The target was a DUF317 domain-containing protein from the actinobacterium Kitasatospora; the sequence used may be one domain of it. Every statement about binding here was inferred from modelled structures, and nothing was measured.

Target sequence: MPQAKMDVFPEPAITEGVHVTVAITAPTVPGLTPGGPISNRQWLLGPGSPYAISSFLAEHNWSWVLDPHGRLHAASPDTTVYLGYCPDDHDTDTWTIAVTGTSCDRGWSATFDRDTPVELAIDFLAAMYARPNR

The site combined a strand surface with a neighbouring loop. The strands supplied S63, W64, V65, H73, A74, A75, Y82, A98, V99 and W108, a largely hydrophobic and aromatic group. The loops supplied T79 and the run from T100 to G107, which is polar and carries D105 and R106.

The binder was a nanobody of 116 residues, numbered sequentially along the chain.

Starting binder sequence: QVQLVESGGGLVQPGGRLRLSCAASGFTSEPLIIQWYRQSPGTERELVAAIWKYGDFTDYGDSVKGRFTISRDNAKTTVYLEMNSLKPEDTATYYCSAEADYRRYWGRGTQVTVSS

Here is the predicted structure of the unmutated complex.
Amino acid sequence: MPQAKMDVFPEPAITEGVHVTVAITAPTVPGLTPGGPISNRQWLLGPGSPYAISSFLAEHNWSWVLDPHGRLHAASPDTTVYLGYCPDDHDTDTWTIAVTGTSCDRGWSATFDRDTPVELAIDFLAAMYARPNR
Amino acid sequence: QVQLVESGGGLVQPGGRLRLSCAASGFTSEPLIIQWYRQSPGTERELVAAIWKYGDFTDYGDSVKGRFTISRDNAKTTVYLEMNSLKPEDTATYYCSAEADYRRYWGRGTQVTVSS
Repeated sequence: MPQAKMDVFPEPAITEGVHVTVAITAPTVPGLTPGGPISNRQWLLGPGSPYAISSFLAEHNWSWVLDPHGRLHAASPDTTVYLGYCPDDHDTDTWTIAVTGTSCDRGWSATFDRDTPVELAIDFLAAMYARPNR
Repeated sequence: QVQLVESGGGLVQPGGRLRLSCAASGFTSEPLIIQWYRQSPGTERELVAAIWKYGDFTDYGDSVKGRFTISRDNAKTTVYLEMNSLKPEDTATYYCSAEADYRRYWGRGTQVTVSS
């Protein structure tokens, strides 16, 4: 096995974008209007820095390899979730998330296009550590 | 019908080596993941090694890292487990498992015994 933990990417520098959150959070929401516009659409329309996913992988101790073509393959420590990022494959989706099943329940997968913001891929994976009451 | 058939088990001395094979047939699509598990009497099944269809990405249980290697043939019909530097603690029934078409399949297992 390659020494995936020895190849940890630098932690990305995260700059809060153009928004100043203090004024927005303090006065705003006795009557929050559902379904309002998605603000600041600029970030939604590009991938950002896709290898920023490395902060999530390091935080949660995922195994990973990066091949010479820039393809990233990763799996959760218990090998139940796969994450792939394949930037130069025009015939396949750039992000792949696959979840294995159990003896009782089927697995599933999700894919995201090349231009999906890395932040949404990170948030999608991070949500898997939530445990809703079912 | 889907089948996973393990072979290559046997009796071996400590420090020895074995190669296990898992012949996969009857799948309509490439399995998402193929794994080796092992189980000794009175214990839970333990993940040994895994190979994902994506890029043949592999992973290993902590107890076998550096000693075992999972791989598969170019036709992707047989998955191998190369087992080196075998220890008595590696004695177990080894099972091949695969997830394909969102279903989990298991082989019948092959016995590995590491003993003087």

In the starting model, CDR2 lay mainly over the strands and CDR3 over the loop, while CDR1 added a few contacts near target T79 and T100. Each step below was compared with the baseline, meaning the best design up to that point.

The first step was T58F, in CDR2 of the binder. T58 had no lasting contact with the target. T58F is worth a look, because it was predicted to improve binding to the target, and it became the baseline. F58 made no steady contact either. Nearby, binder Y54 gained contact with target H73, and the backbones of binder Y102 and target G107 became hydrogen-bonded. Any benefit was therefore probably indirect, and the contacts do not establish its cause.

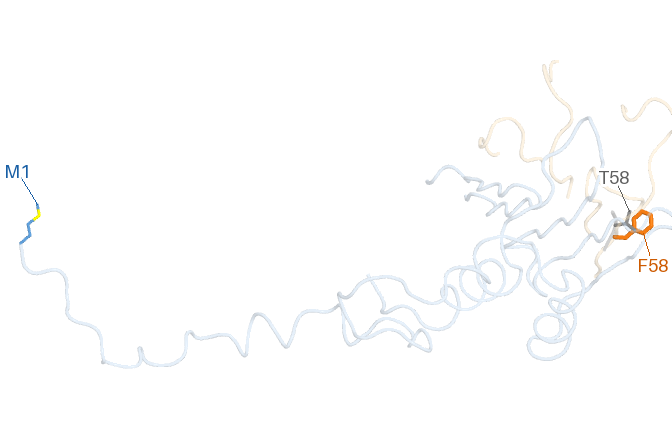
Close-up of T58F near target M1, with the old side chain in gray, the new one in orange and the target in blue. Each close-up shows one of several predicted models, with close polar atoms joined by dashes; the description keeps to bonds found in a majority of the models.

The second step was W52F, also in CDR2. W52 lay against target A75, T79, Y82 and T100, bridging strand and loop. Change: W52F. Effect on the binder's hold on the target: much looser, by prediction. The baseline stayed as it was. The model gave no reliable placement for this variant, so its contacts cannot be described. Phenylalanine is aromatic but smaller than tryptophan, and probably filled the site less well.

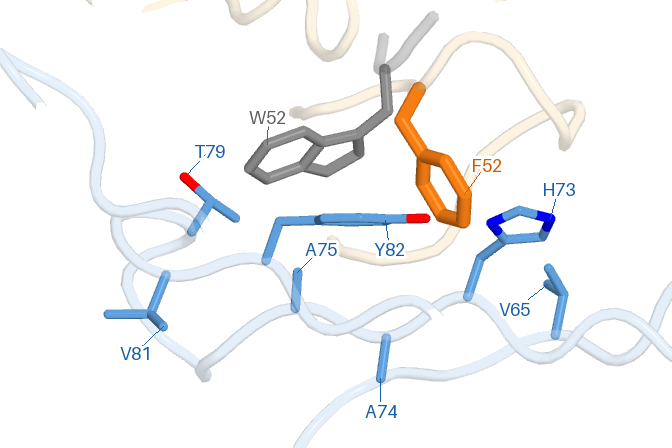
Close-up of W52F beside target A75, T79 and Y82.

The third step was E99Y, in CDR3. E99 rested on target T100, and its side chain hydrogen-bonded to the backbone of target G101. Affinity class for E99Y: improved, as modelled. The replacement was carried forward. Y99 reached across target T100, G101 and G107, and its side chain hydrogen-bonded to the backbone of G107 instead. The larger aromatic surface probably suited this stretch of loop better than a short acid.

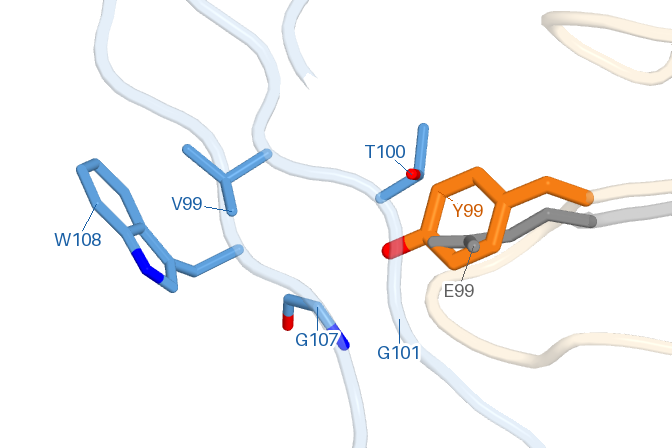
Close-up of E99Y beside target T100, G101 and G107.

The fourth step was R103Y, again in CDR3. R103 made only marginal contact with target R106, which carries the same positive charge. Variant R103Y -> predicted affinity gain, and the baseline now included it. Y103 lay against target C104, D105 and R106. The neighbouring binder R104 also shifted its bonding: its backbone now hydrogen-bonded to target T102 and S103, while its side chain gave up a bond to the backbone of G101. Removing the like charge beside R106 probably helped.

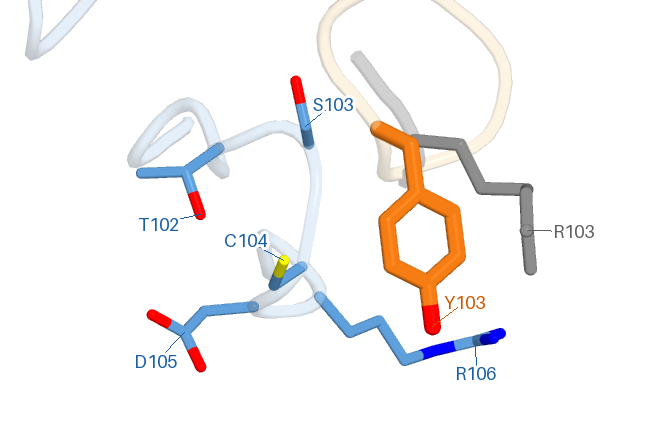
Close-up of R103Y beside target C104, D105 and R106.

The fifth step was F57L, in CDR2. F57 covered a broad patch of the target strands: S63, W64, V65, H73, A74 and A75. F57L is worth a look, because it was not predicted to move binding to the target. The baseline was kept. L57 held all of those contacts except A75, which suggests that a bulky hydrophobic side chain was enough here, aromatic or not.

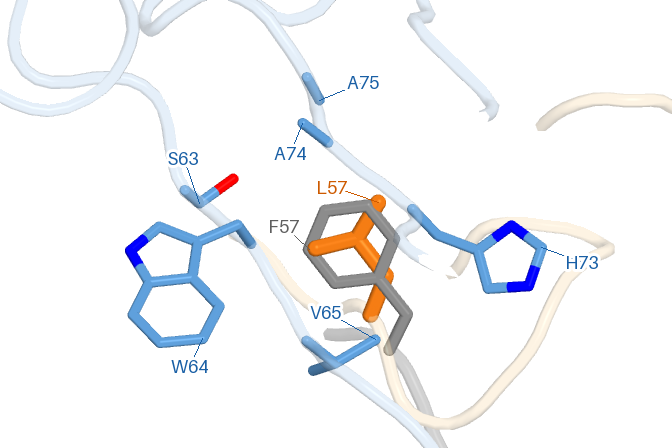
Close-up of F57L beside target S63, W64, V65, H73, A74 and A75.

The sixth step was Y99F, which revisited the CDR3 position changed in the third step. In the baseline, Y99 packed against target T100 and G101. Change: Y99F. Effect on the binder's hold on the target: looser, by prediction. The baseline retained Y99. F99 still lay on T100 and G101 and also touched G107, so lost packing does not explain the result. The one chemical difference is the missing hydroxyl, which probably mattered, although the baseline model no longer showed a steady hydrogen bond from it.

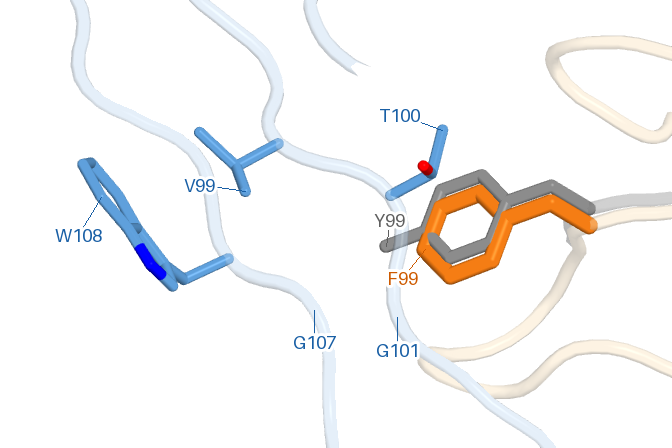
Close-up of Y99F beside target T100, G101 and G107.

The seventh step was I34V, in CDR1. I34 had no steady contact with the target. Affinity class for I34V: unaltered, as modelled. The baseline stood. V34 made no target contact either, and the result fits a small trim between two similar hydrophobic residues away from the interface.

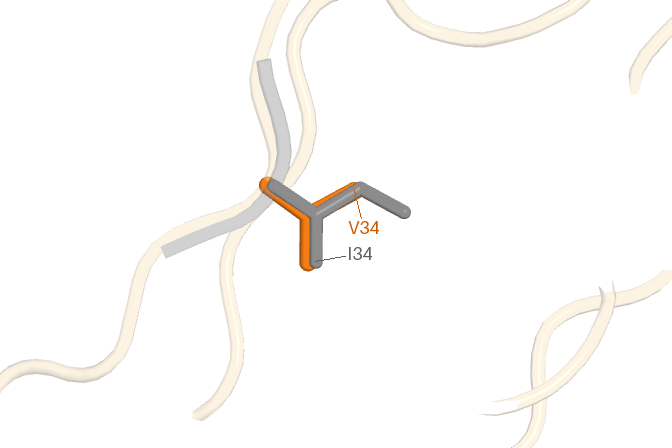
Close-up of I34V, with no target residue near enough to be drawn.

The eighth step was W52Y, at the CDR2 position tried in the second step. W52 was packed on target A75, T79 and Y82. Variant W52Y -> predicted affinity loss, and a large one, so W52 stayed. The whole binder settled differently on the target, with Y52 against H73 and C86. Binder L32 lost its contact with target Y82, and binder D59 its contact with T79. Like phenylalanine, tyrosine is smaller than tryptophan and probably could not fill the same space.

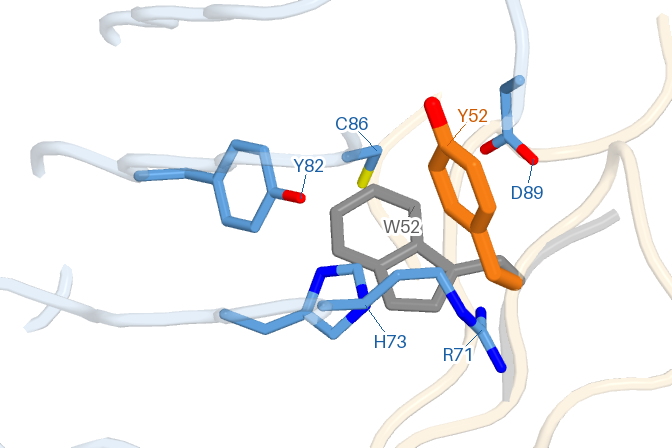
Close-up of W52Y with the old binder laid onto the new pose, beside target H73, Y82 and C86.

The ninth step was Y102H, in CDR3. Y102 packed on target R106, and its backbone hydrogen-bonded with that of target G107. Y102H is worth a look, because it was not predicted to move binding to the target. The baseline was unchanged. H102 kept both contacts and added side-chain hydrogen bonds to R106 and to the backbone of G107. The contacts do not show why these extra bonds brought no advantage.

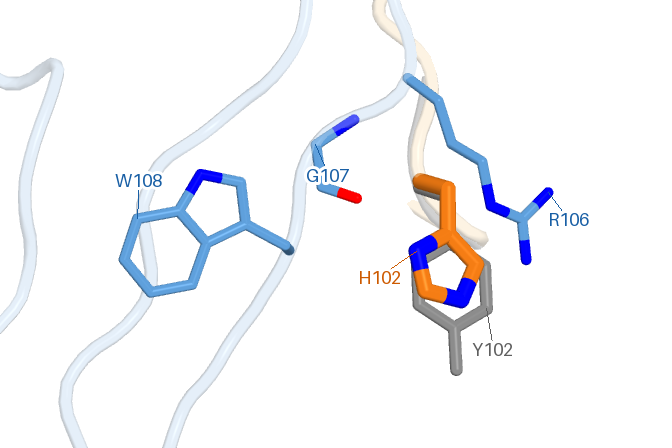
Close-up of Y102H beside target R106, G107 and W108.

The tenth step was Y54H, in CDR2. Y54 lay against target H73 and Y82. Change: Y54H. Effect on the binder's hold on the target: neither tighter nor looser, by prediction. Y54 remained in the baseline. H54 touched the same two residues, and its ring, though smaller, is also aromatic, which probably preserved the packing.

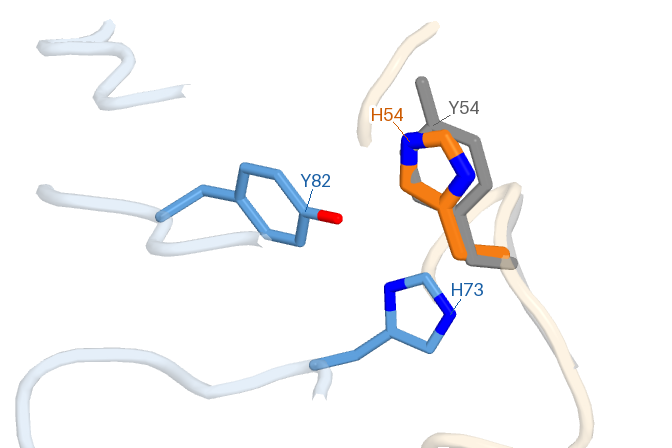
Close-up of Y54H beside target H73 and Y82.

The eleventh step was I33R, in CDR1. I33 only grazed target T79. Affinity class for I33R: severely compromised, as modelled. The baseline kept I33. No trustworthy placement emerged for the variant, so no new contacts can be given. A long, charged side chain was probably hard to fit where a compact hydrophobic one had been.

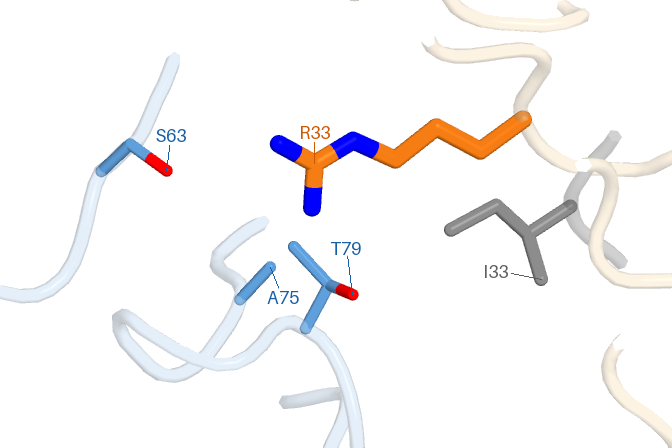
Close-up of I33R near target S63, A75 and T79.

The twelfth step was Y103F, at the CDR3 position changed in the fourth step. Y103 packed on target C104, D105 and R106. Variant Y103F -> predicted affinity parity, and the baseline stayed put. F103 touched the same three residues, so the hydroxyl of Y103 was probably not important.

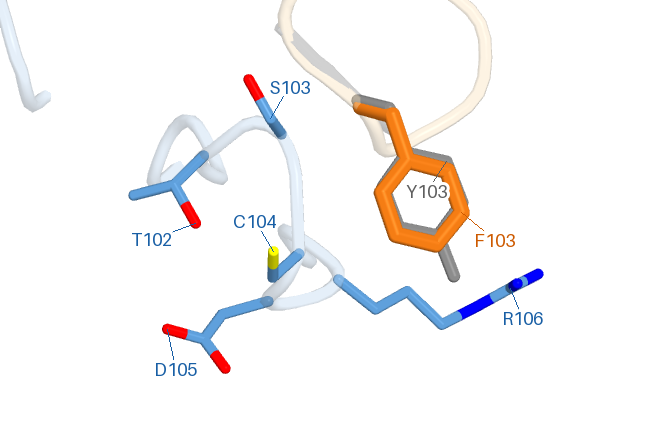
Close-up of Y103F beside target C104, D105 and R106.

The thirteenth step was Y103E, at the same position and with the same starting contacts. Y103E is worth a look, because it was not predicted to move binding to the target. Y103 was retained. E103 formed a salt bridge with target R106, but the backbone of binder R104 lost its hydrogen bonds to T102 and S103, while its side chain bonded to T100 and to the backbone of G101. The new charge pairing was probably offset by the lost packing and bonds.

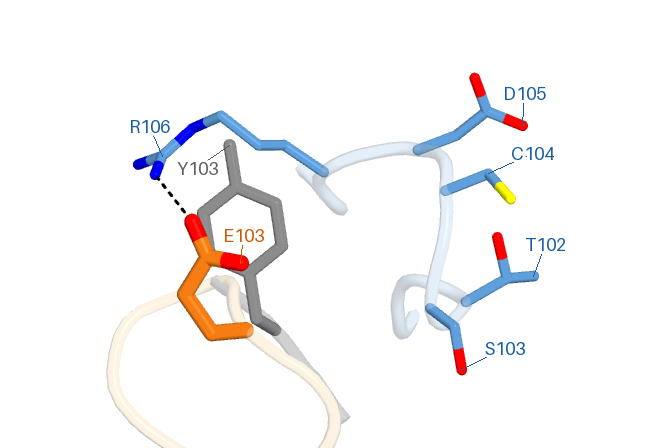
Close-up of Y103E beside target C104, D105 and R106.

The fourteenth step was R104Q, in CDR3. R104 packed on target T102, and its backbone hydrogen-bonded to T102 and S103. Change: R104Q. Effect on the binder's hold on the target: much looser, by prediction. The baseline kept R104. Q104 showed the same contacts, so they do not explain the drop. Loss of the positive charge is a possible cause, but not one the model demonstrates.

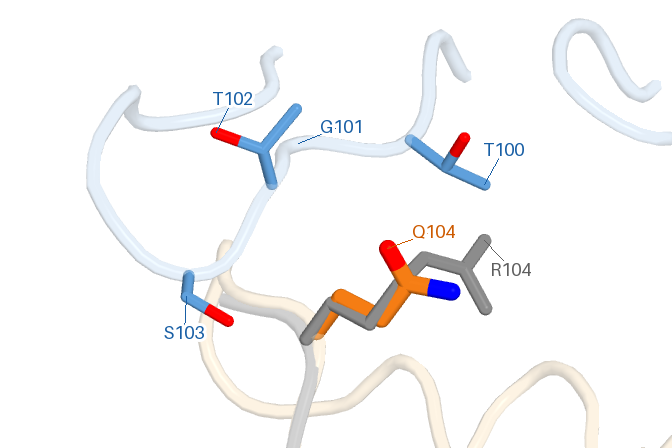
Close-up of R104Q beside target T102 and S103.

The fifteenth step was Y54N, at the CDR2 position seen in the tenth step. Y54 again lay on target H73 and Y82. Affinity class for Y54N: severely compromised, as modelled. Y54 stayed. The variant had no dependable placement. Asparagine is small, polar and without a ring, so it probably could not replace the aromatic packing.

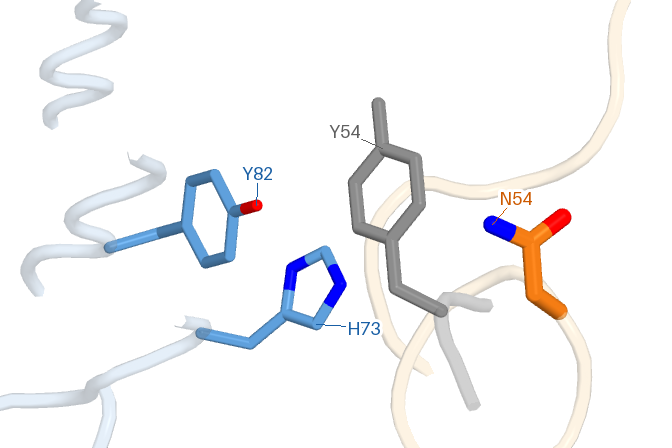
Close-up of Y54N laid onto the earlier design's pose, beside target H73 and Y82.

The sixteenth step was Y99L, in CDR3. Y99 packed on target T100 and G101. Variant Y99L -> predicted affinity loss, again a large one, and the baseline was not altered. The model could not place this variant with confidence. Leucine is hydrophobic but lacks both ring and hydroxyl, which probably left it a poor match for this loop.

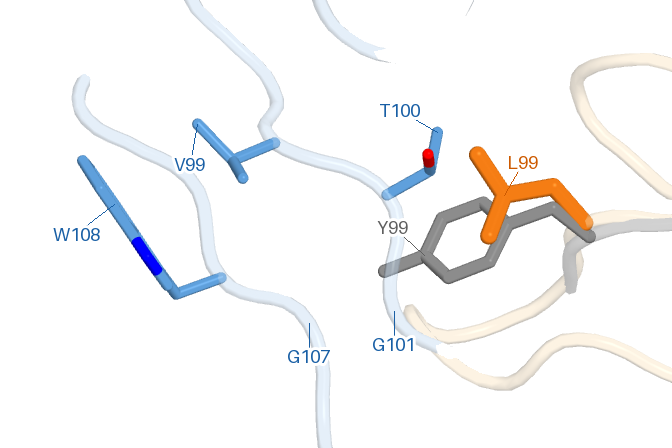
Close-up of Y99L laid onto the earlier design's pose, beside target T100 and G101.

The best design overall was therefore the starting nanobody with T58F/E99Y/R103Y. It was predicted to bind far better than the start, with a confidently modelled interface, though whether it binds in reality is unknown.

Final binder sequence: QVQLVESGGGLVQPGGRLRLSCAASGFTSEPLIIQWYRQSPGTERELVAAIWKYGDFFDYGDSVKGRFTISRDNAKTTVYLEMNSLKPEDTATYYCSAYADYYRYWGRGTQVTVSS

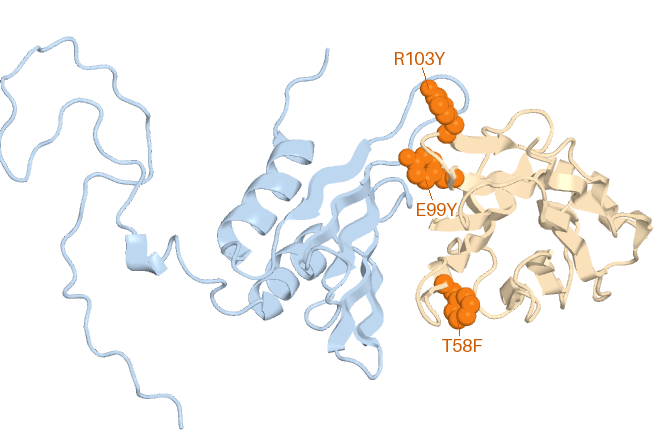
The whole final complex, with the target in pale blue, the binder in pale orange and the side chains of T58F, E99Y and R103Y as orange spheres.

For this target, the predictions favor a binder that covers the strands with CDR2 and the T100 to G107 loop with CDR3. On the strand side, position 52 needs tryptophan, since both smaller aromatics were predicted to be much worse. Position 54, facing target H73 and Y82, needs an aromatic ring: tyrosine and histidine were equivalent, and asparagine was not tolerated. Position 57 needs a large hydrophobic side chain, with phenylalanine and leucine equally suitable.

On the loop side, position 99 favors tyrosine; phenylalanine was weaker and leucine far weaker. Position 102 accepts tyrosine or histidine beside target R106. Position 103 accepts tyrosine, phenylalanine or glutamate, and the shared feature is that none repeats the positive charge of R106. Arginine should be kept at position 104, although the reason is unresolved.

Away from direct contact, phenylalanine at position 58 was favored for reasons that remain unclear, and position 34 tolerated valine. The predictions advise against arginine at position 33, small polar residues at position 54, and positive charge at position 103. Binder L32, Q35 and D59 also touch the target in the final model, but they were never varied, so their importance is untested.